The target was an HPt domain-containing protein from Burkholderiaceae.

Target sequence: MTGGGVHGMKAATFCPDSYFVNARARDLVGDDERAVRRLLELIAETNRSTLVSLHQSFEAGRWGELASAAHRMAGSARMLGHDELIAVLSDLEAAARTQDRERATAHMPLIAEALACLGKSIEEALKDSTGAGQ

Starting nanobody, numbered sequentially along the chain: QLQLVESGGGLVQPGGSLRLSCEASGFGYDFGVQGWYRQAPGKQRELVAFILLFGSTSYADSVKGRFTISRDNAKNTVYLQMNSLRPEDTAIYYCAAASSTRGRIIKYWGKGTPVTVSS

Predicted complex (target, then binder):
């Protein structure tokens, strides 16, 4: 069994950077910097809490909860136009509703990696915003 | 055919309340962001409040504590409860909804409902 390849290169290819995240937020709520910051903060918090739920429900085999968590996460991904993440999450939701363990297992590491990258990009976008407040 | 229809505007005294409604028809749904904007005479349109698909909300500073945005998914309707109204809240209020598809943001607007706060 031979392993190979550049996993970092693959992840960077499919992860929106902070510029894209900012541009999408402006498309959604306009150029008001406070609205943009608030939207990104809400998305990041939702992604963080939902990822915990997704992991816990998957490990516990709680298929209804897993489907609900995948559905919420896909909605968050739709706001940013992250089509690849939407597709993987939609597949996970479908797998959960049919209790297809093999399918769900295949998607879990992809989702975790994509969300970690997206979370970093959102965090960078929020830090680059040097708003007057502390 | 996609339409957003606002209702509930009108004339009200300072300190009064109004509830605006925005019904969406012809949509497939799952808009990521829905919200209310307003435009007073001679001013630029400004964001008042938005609500996300999963229920989180945000408000302009000028309306925090007085206005509440909410959504009834069964009726495809977004509401703006406006309390403690002031003359500076006078504007045409527009409902908006935005979604992302294939990396493109598409934004839809209603025709607006006028609100006048006057003694």
């Amino acid at each position: 069994m031979t392993g190979g390849g550049v996993h970092g290169m693959k992840a960077a290819t499919f992860c929106p950077d902070s510029y894209f995240v900012n541009a999408r937020a402006r498309d959604l709520v306009g150029d008001d910097e406070r609205a943009v910051r608030r939207l990104l903060e809400l998305i990041a918090e939702t992604n963080r809490s939902t990822l915990v739920s997704l992991h816990q429900s998957f490990e516990a085999g709680r298929w209804g909860e897993l489907a609900s968590a995948a559905h919420r996460m896909a909605g968050s991904a739709r706001m940013l136009g992250h089509d690849e993440l939407i597709a993987v999450l939609s597949d996970l939701e479908a797998a959960a509703r049919t209790q297809d363990r093999e399918r769900a297992t295949a998607h879990m590491p992809l989702i975790a990696e994509a969300l970690a990258c997206l979370g970093k990009s959102i965090e960078e976008a929020l830090k680059d915003s040097t708003g007057a407040g502390q | 055919q996609l339409q957003l229809v606002e209702s509930g505007g009108g004339l009200v005294q300072p300190g009064g309340s109004l509830r605006l409604s925005c019904e969406a028809s012809g949509f497939g749904y799952d808009f990521g962001v829905q919200g209310w904007y307003r435009q007073a005479p001679g001013k630029q349109r400004e964001l008042v409040a938005f609500i996300l698909l999963f229920g989180s909300t945000s408000y302009a500073d000028s309306v925090k504590g007085r206005f509440t945005i909410s959504r009834d998914n069964a009726k495809n309707t977004v509401y703006l409860q406006m309390n403690s109204l002031r003359p500076e809240d006078t504007a045409i209020y527009y409902c908006a909804a935005a979604s992302s598809t294939r990396g493109r943001i598409i934004k839809y607007w209603g025709k607006g409902t006028p609100v006048t706060v006057s003694s």

Every structure described here, and the effect of every sequence change, was inferred by computation rather than measured.

Round one was V33L/F50Y/F54Y/A98W. Introduced into the binder, these substitutions gave a predicted affinity that was severely compromised. In the starting design, V33 of CDR1 had rested against target L28, and F50 of CDR2 against target V29, A35 and L39. F54 of CDR2 had no regular partner, and A98 of CDR3 only grazed target L28. With all four enlarged, the binder could no longer be placed reliably on the target. Crowding was a plausible cause, but no single substitution could be blamed. The starting design remained the running best.

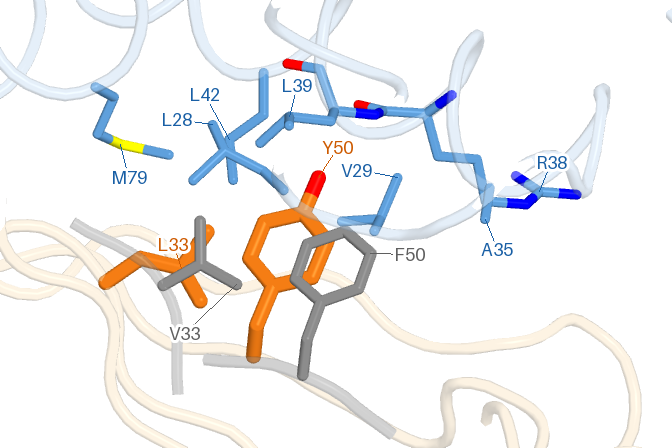
Binder substitutions F50Y and V33L, with old side chains in gray and new ones in orange, beside target residues in blue, including L28, V29, A35 and L39. Throughout, dashed lines are the polar contacts of just the one model drawn; only those that persist from model to model count as bonds in the text.

Round two was Q34M, in CDR1. Carrying it, the binder was expected to attach to the target about as firmly as before. Neither the polar glutamine nor the greasier methionine made lasting contact with the target, which probably explained the indifference. Binder F50 picked up a contact with target R38, to no evident benefit, and the substitution was not kept.

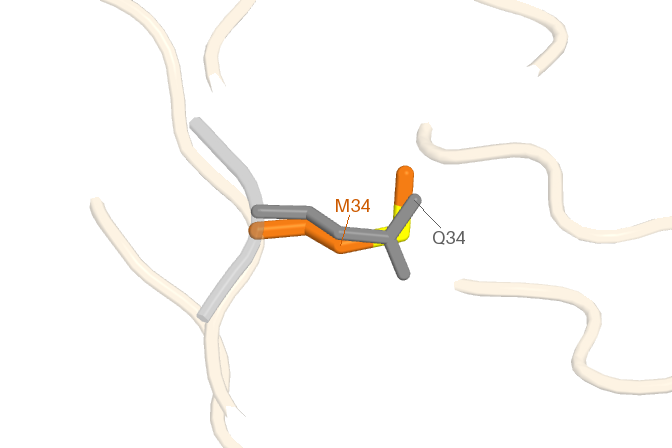
Binder substitution Q34M, with no target residue near enough to be drawn.

In round three, the L52F substitution in CDR2 compromised predicted affinity for the target. The leucine had sat against target L39, L42 and M79, a hydrophobic cluster, and the phenylalanine met the same residues. So the contacts alone did not explain the loss. Perhaps a flat, rigid ring fitted that surface less well than a branched chain. The leucine stayed.

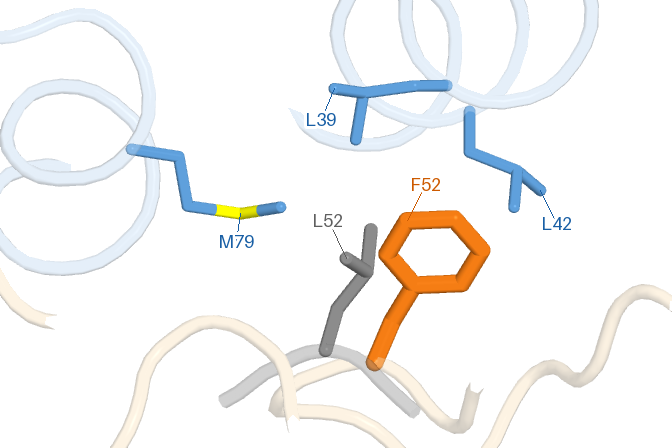
Binder substitution L52F beside target L39, L42 and M79.

Round four brought V33I/F54K/S56M/I105Y into the binder and gave a computed affinity that was greatly reduced. Beforehand, binder V33 had touched target L28, S56 of CDR2 had touched target L42, and I105 of CDR3 had lain across target R24, D27 and L28, while binder F54 had no consistent contact. Afterwards, no dependable arrangement of the complex emerged. Contacting residues in all three loops had changed shape at once, so the cause could not be narrowed down, and the set was dropped.

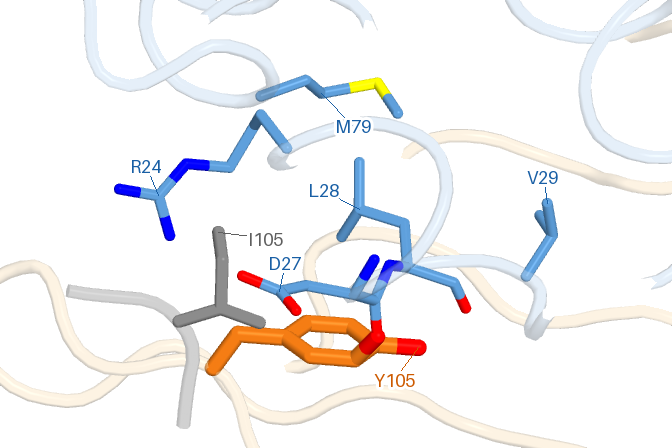
Binder substitution I105Y beside target R24, D27, L28, V29 and M79.

Round five was A98L alone. With this CDR3 substitution, the binder was predicted to attach far less firmly. The alanine had only brushed target L28, yet with leucine there the binder found no convincing position on the target. The likely reading was that this site had little room beyond a methyl group, which also fitted the result with tryptophan in round one. A residue could evidently matter while making almost no contact. The starting design was still the running best.

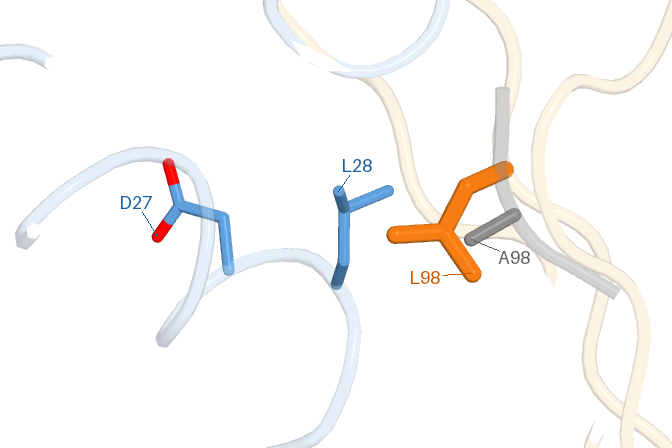
Binder substitution A98L beside target D27 and L28.

In round six, the G103R substitution in CDR3 boosted modelled affinity for the target. The glycine had formed a hydrogen bond from its backbone to target R24. The arginine preserved that bond and added a salt bridge to target D83, while binder F50 gained a contact with target R38. Putting a long, positive side chain within reach of an acidic residue was a plausible source of the gain. This design became the running best.

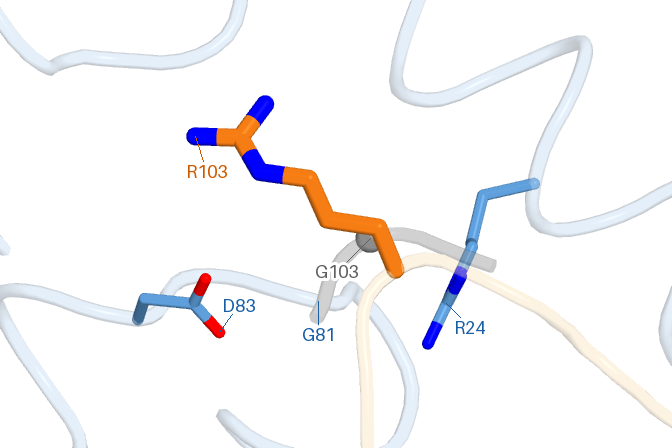
Binder substitution G103R beside target R24, G81 and D83.

Round seven introduced S58Y into CDR2 and gave a predicted affinity that was improved. The serine had reached only target R38, whereas the tyrosine lay along target R34, A35 and R38. An aromatic ring offers a broad face to alanine and to the long stems of arginines, and that probably suited this helix.

Contacts moved elsewhere too. Binder Y37, in the framework, gained a hydrogen bond to the backbone of target L28, and binder S100 gained a contact with target R24 and a backbone-to-backbone hydrogen bond with target R78. Meanwhile binder F50 let go of target R38, and binder R103 lost its bonds to target R24 and D83, so the salt bridge from round six did not last. S58Y was carried forward alongside G103R.

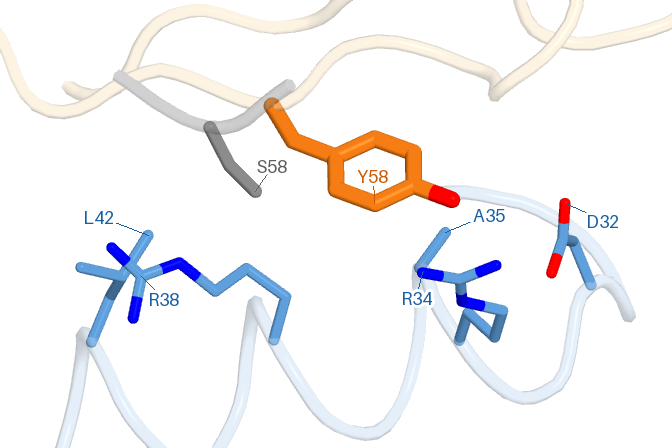
Binder substitution S58Y beside target residues including R34, A35 and R38.

Round eight was D30Y/F54Y/S100G/R102Q. Carrying these, the binder was expected to attach less firmly than the running best. In CDR1, D30 had formed a hydrogen bond with target H71, which the tyrosine gave up. At binder position 54, either ring leaned on target R72. In CDR3, S100 had made hydrogen bonds to target R24 and the backbone of target R78, M79 and G81, and glycine retained only the backbone link to R78. Binder R102 had rested on target F14 and F20 and formed a salt bridge with target E84. Glutamine lost those, though it still met target R24, G81 and D83.

Binder R104 and I105 picked up contacts with target R24, apparently too little to compensate. The thinner polar network may have been responsible, but the four effects could not be separated, and none of the substitutions was kept.

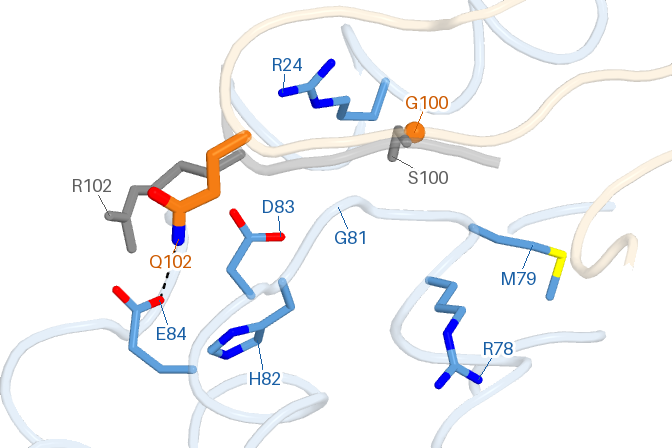
Binder substitutions R102Q and S100G beside target residues including R24, R78, G81, D83 and E84.

In round nine, the R104E substitution in CDR3 left predicted affinity for the target essentially unchanged. You might expect a switch from positive to negative charge to help near target R24, but both side chains only skimmed that residue, and no salt bridge formed. The running best kept its arginine.

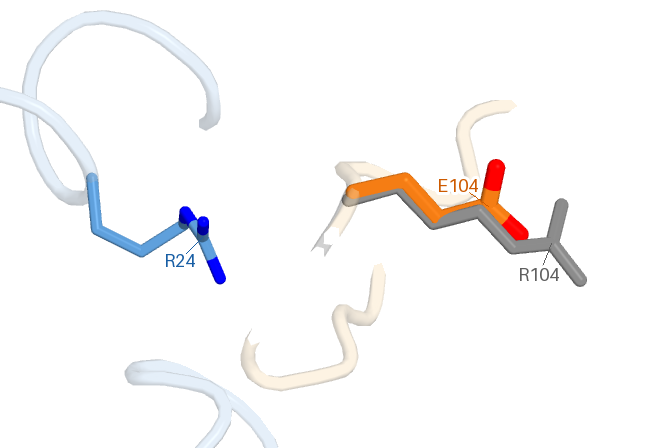
Binder substitution R104E beside target R24.

Round ten was F54E/A98W/S99V/K107Y. Introduced together, these gave a modelled affinity that was badly compromised. Binder F54 had lain against target R72. In CDR3, A98 had grazed target L28, S99 had touched target R78, and K107 had donated hydrogen bonds to the backbone of target D27 and L28. The variant had no trustworthy placement, so its contacts could not be read. Bulk at binder position 98 was again a suspect, given round five, though the other substitutions could have contributed. All were discarded.

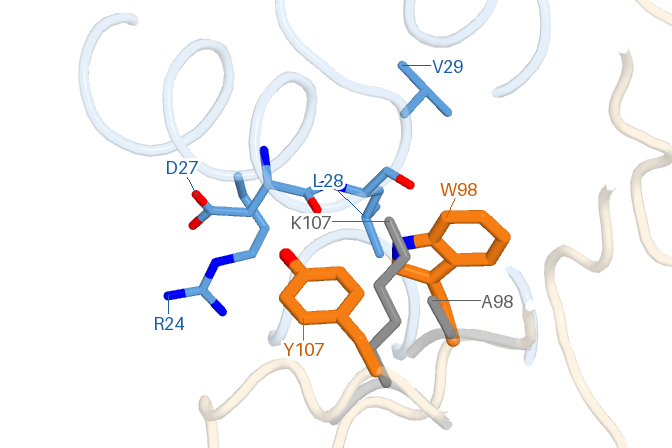
Binder substitutions K107Y and A98W, with the variant laid onto the earlier design's pose, beside target R24, D27, L28 and V29.

Round eleven was G32D, in CDR1. Carrying it, the binder was predicted to attach with roughly equal firmness. The glycine had hardly reached target G75 and M79, whereas the aspartate formed a salt bridge with target R78 and rested against M79. However, binder Y37 lost its hydrogen bond to target L28, and binder S100 traded its backbone-to-backbone bond with target R78 and its packing against R24 for packing against R78. Gains and losses may have cancelled, and the running best stood.

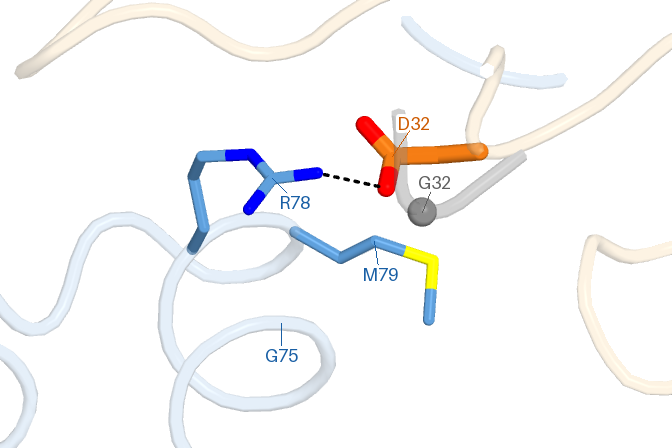
Binder substitution G32D beside target G75, R78 and M79.

In round twelve, the Y58M substitution in CDR2 sharply compromised computed affinity for the target. Methionine still touched target A35 and R38 but no longer reached R34. The contacts that binder Y37 and S100 had acquired in round seven vanished as well. This suggested that a flexible hydrophobic chain could not stand in for the ring, which may have helped seat the whole binder. The tyrosine stayed.

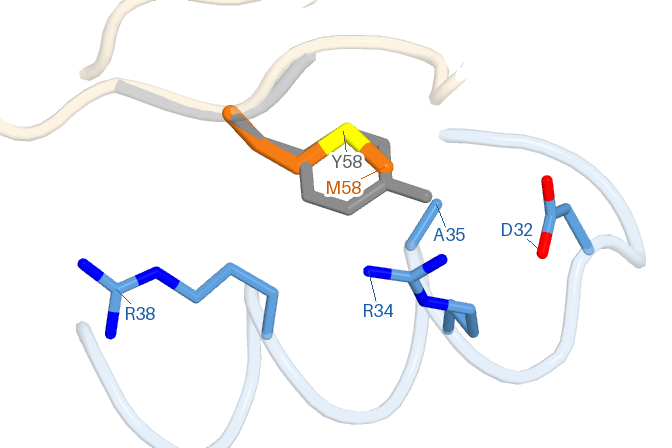
Binder substitution Y58M beside target D32, R34, A35 and R38.

Round thirteen put F31P into CDR1 and gave a predicted affinity that was largely conserved. Neither residue engaged the target in any sustained way, and the loop apparently tolerated both the loss of a ring and proline's restricted backbone. The substitution was not adopted.

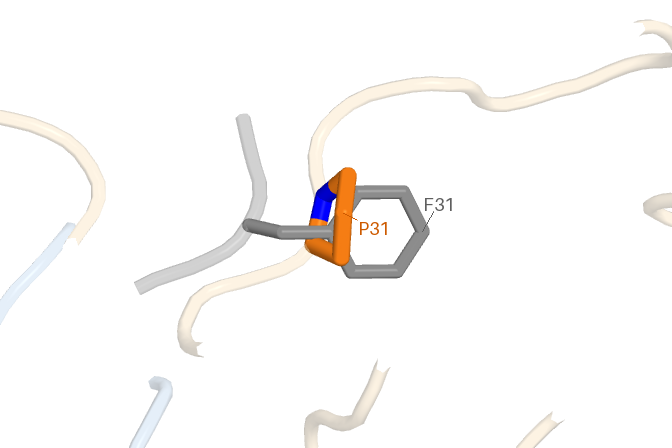
Binder substitution F31P, with no target residue close enough to appear.

Round fourteen was Y29F/G32D/S100A/R102A. Carrying these, the binder was expected to attach more firmly. Position 29 of CDR1 had no settled contact with either ring. Binder D32 again paired with target R78 and touched M79. In CDR3, A100 gave up much of the serine's hydrogen bonding but nestled against target R78 and M79, with its backbone bonded to R78. Binder A102 shed the arginine's contacts with target F14, F20, G81 and E84, kept a backbone bond to target R24 and lay against D83. Elsewhere, binder Y37 moved its hydrogen bond from the backbone of target L28 to that of V29, and binder I105 gained contact with target R24.

Small side chains may have let CDR3 settle snugly. Still, G32D alone had been neutral and the others were never tried singly, so the credit belonged to the combination. All four entered the running best.

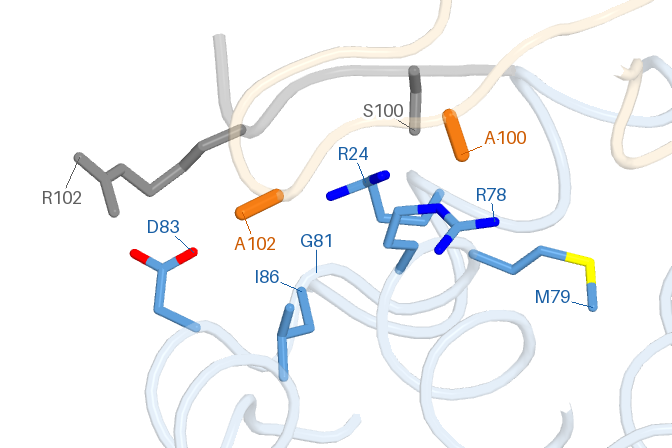
Binder substitutions R102A and S100A, with the old binder laid onto the new pose, beside target residues including R24, R78, M79 and D83.

In round fifteen, the I105Q substitution in CDR3 heavily compromised predicted affinity for the target. Isoleucine had covered target R24, D27 and L28, and glutamine held only D27 and L28. A polar amide was probably a poor replacement for a branched hydrocarbon next to a leucine and the stem of an arginine. The isoleucine was retained.

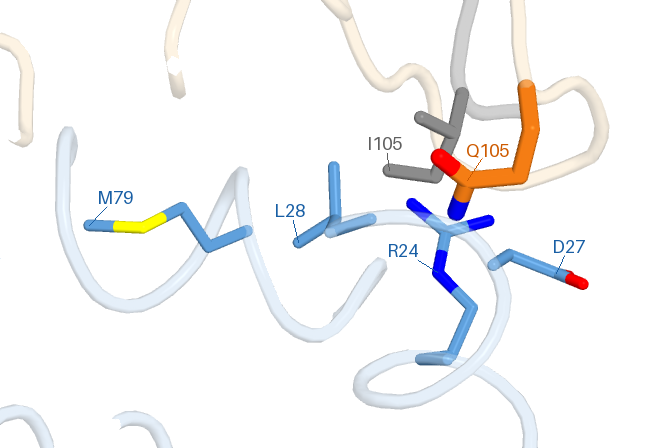
Binder substitution I105Q beside target R24, D27, L28 and M79.

Round sixteen introduced T57N/Y58R/R103Q/I105L and gave a modelled affinity that was much lower. In CDR2, R58 left target R34 and A35, kept R38, and reached toward L42 and a salt bridge with E45. Binder positions 57 and 103 had little or no contact before or after, and L105 met the same target residues as the isoleucine. Binder F50 lost target A35, binder L52 exchanged target L39 for M79, and binder F54 gained target H71. In light of round twelve, losing the tyrosine was a likely contributor despite the new salt bridge, though this round did not isolate it. The running best was unchanged.

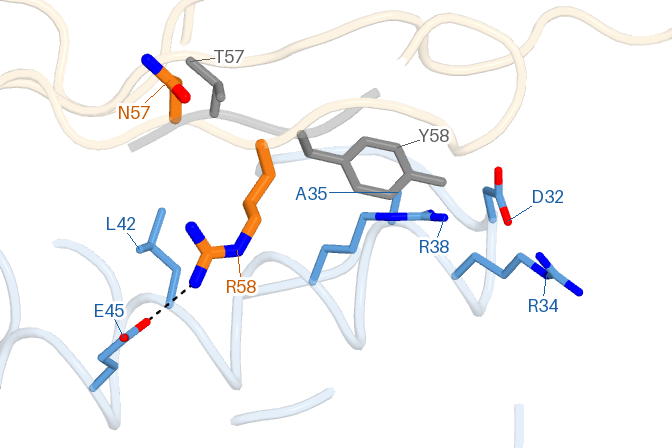
Binder substitutions Y58R and T57N beside target residues including R34, A35, R38, L42 and E45.

Round seventeen was F50L/L52F/S56Q/I105L. With these, the binder was predicted to attach less firmly, and it shifted on the target. In CDR2, F50 had spanned target V29, A35, L39 and L42, whereas the smaller leucine touched only L28. Binder F52 met target L39 and M79 instead of L39 and L42, and binder Q56 added target T46 to L42. In CDR3, L105 kept the isoleucine's partners and added target M79 and a backbone hydrogen bond to D27. Among the surrounding changes, binder V33 lost target L28 and framework L47 gained target V29. The new contacts apparently could not replace the broad hydrophobic coverage, although the shift made blame hard to assign. The set was not kept.

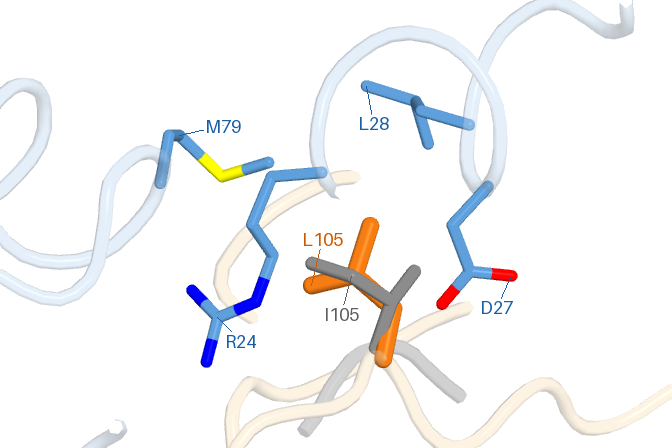
Binder substitution I105L beside target R24, D27, L28 and M79.

The best design overall was the one from round fourteen, carrying Y29F/G32D/S58Y/S100A/R102A/G103R. Its predicted binding was far better than that of the start, and its interface was modelled with confidence.

Final sequence: QLQLVESGGGLVQPGGSLRLSCEASGFGFDFDVQGWYRQAPGKQRELVAFILLFGSTYYADSVKGRFTISRDNAKNTVYLQMNSLRPEDTAIYYCAAASATARRIIKYWGKGTPVTVSS

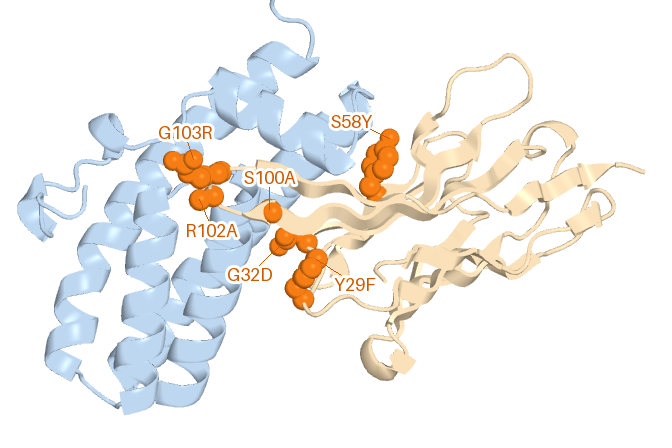
The whole final complex, with the target in pale blue, the binder in pale orange and the side chains that differ from the start as orange spheres.

So what did this target want from a binder? The predictions favored a closely fitted hydrophobic center, with binder V33, F50 and L52 covering target L28, V29, A35, L39 and L42. The clearest preferences were for tyrosine at binder position 58, along target R34, A35 and R38, and for a branched hydrophobic residue, isoleucine, at position 105, across target R24, D27 and L28.

Around that center, the favored design paired binder D32 and D61 with target R78 and R34 respectively, and used binder Y37 and K107 to form hydrogen bonds with the target backbone. Alanines at binder positions 100 and 102, favored as part of a combination, left the CDR3 backbone to bond with target R78 and R24. Arginine at binder position 103 helped when it arrived, though its salt bridge did not persist.

The predictions argued against bulk at binder position 98, phenylalanine at 52, methionine at 58 and glutamine at 105. The single substitutions at binder positions 31, 34 and 104, which hardly met the target, made little predicted difference.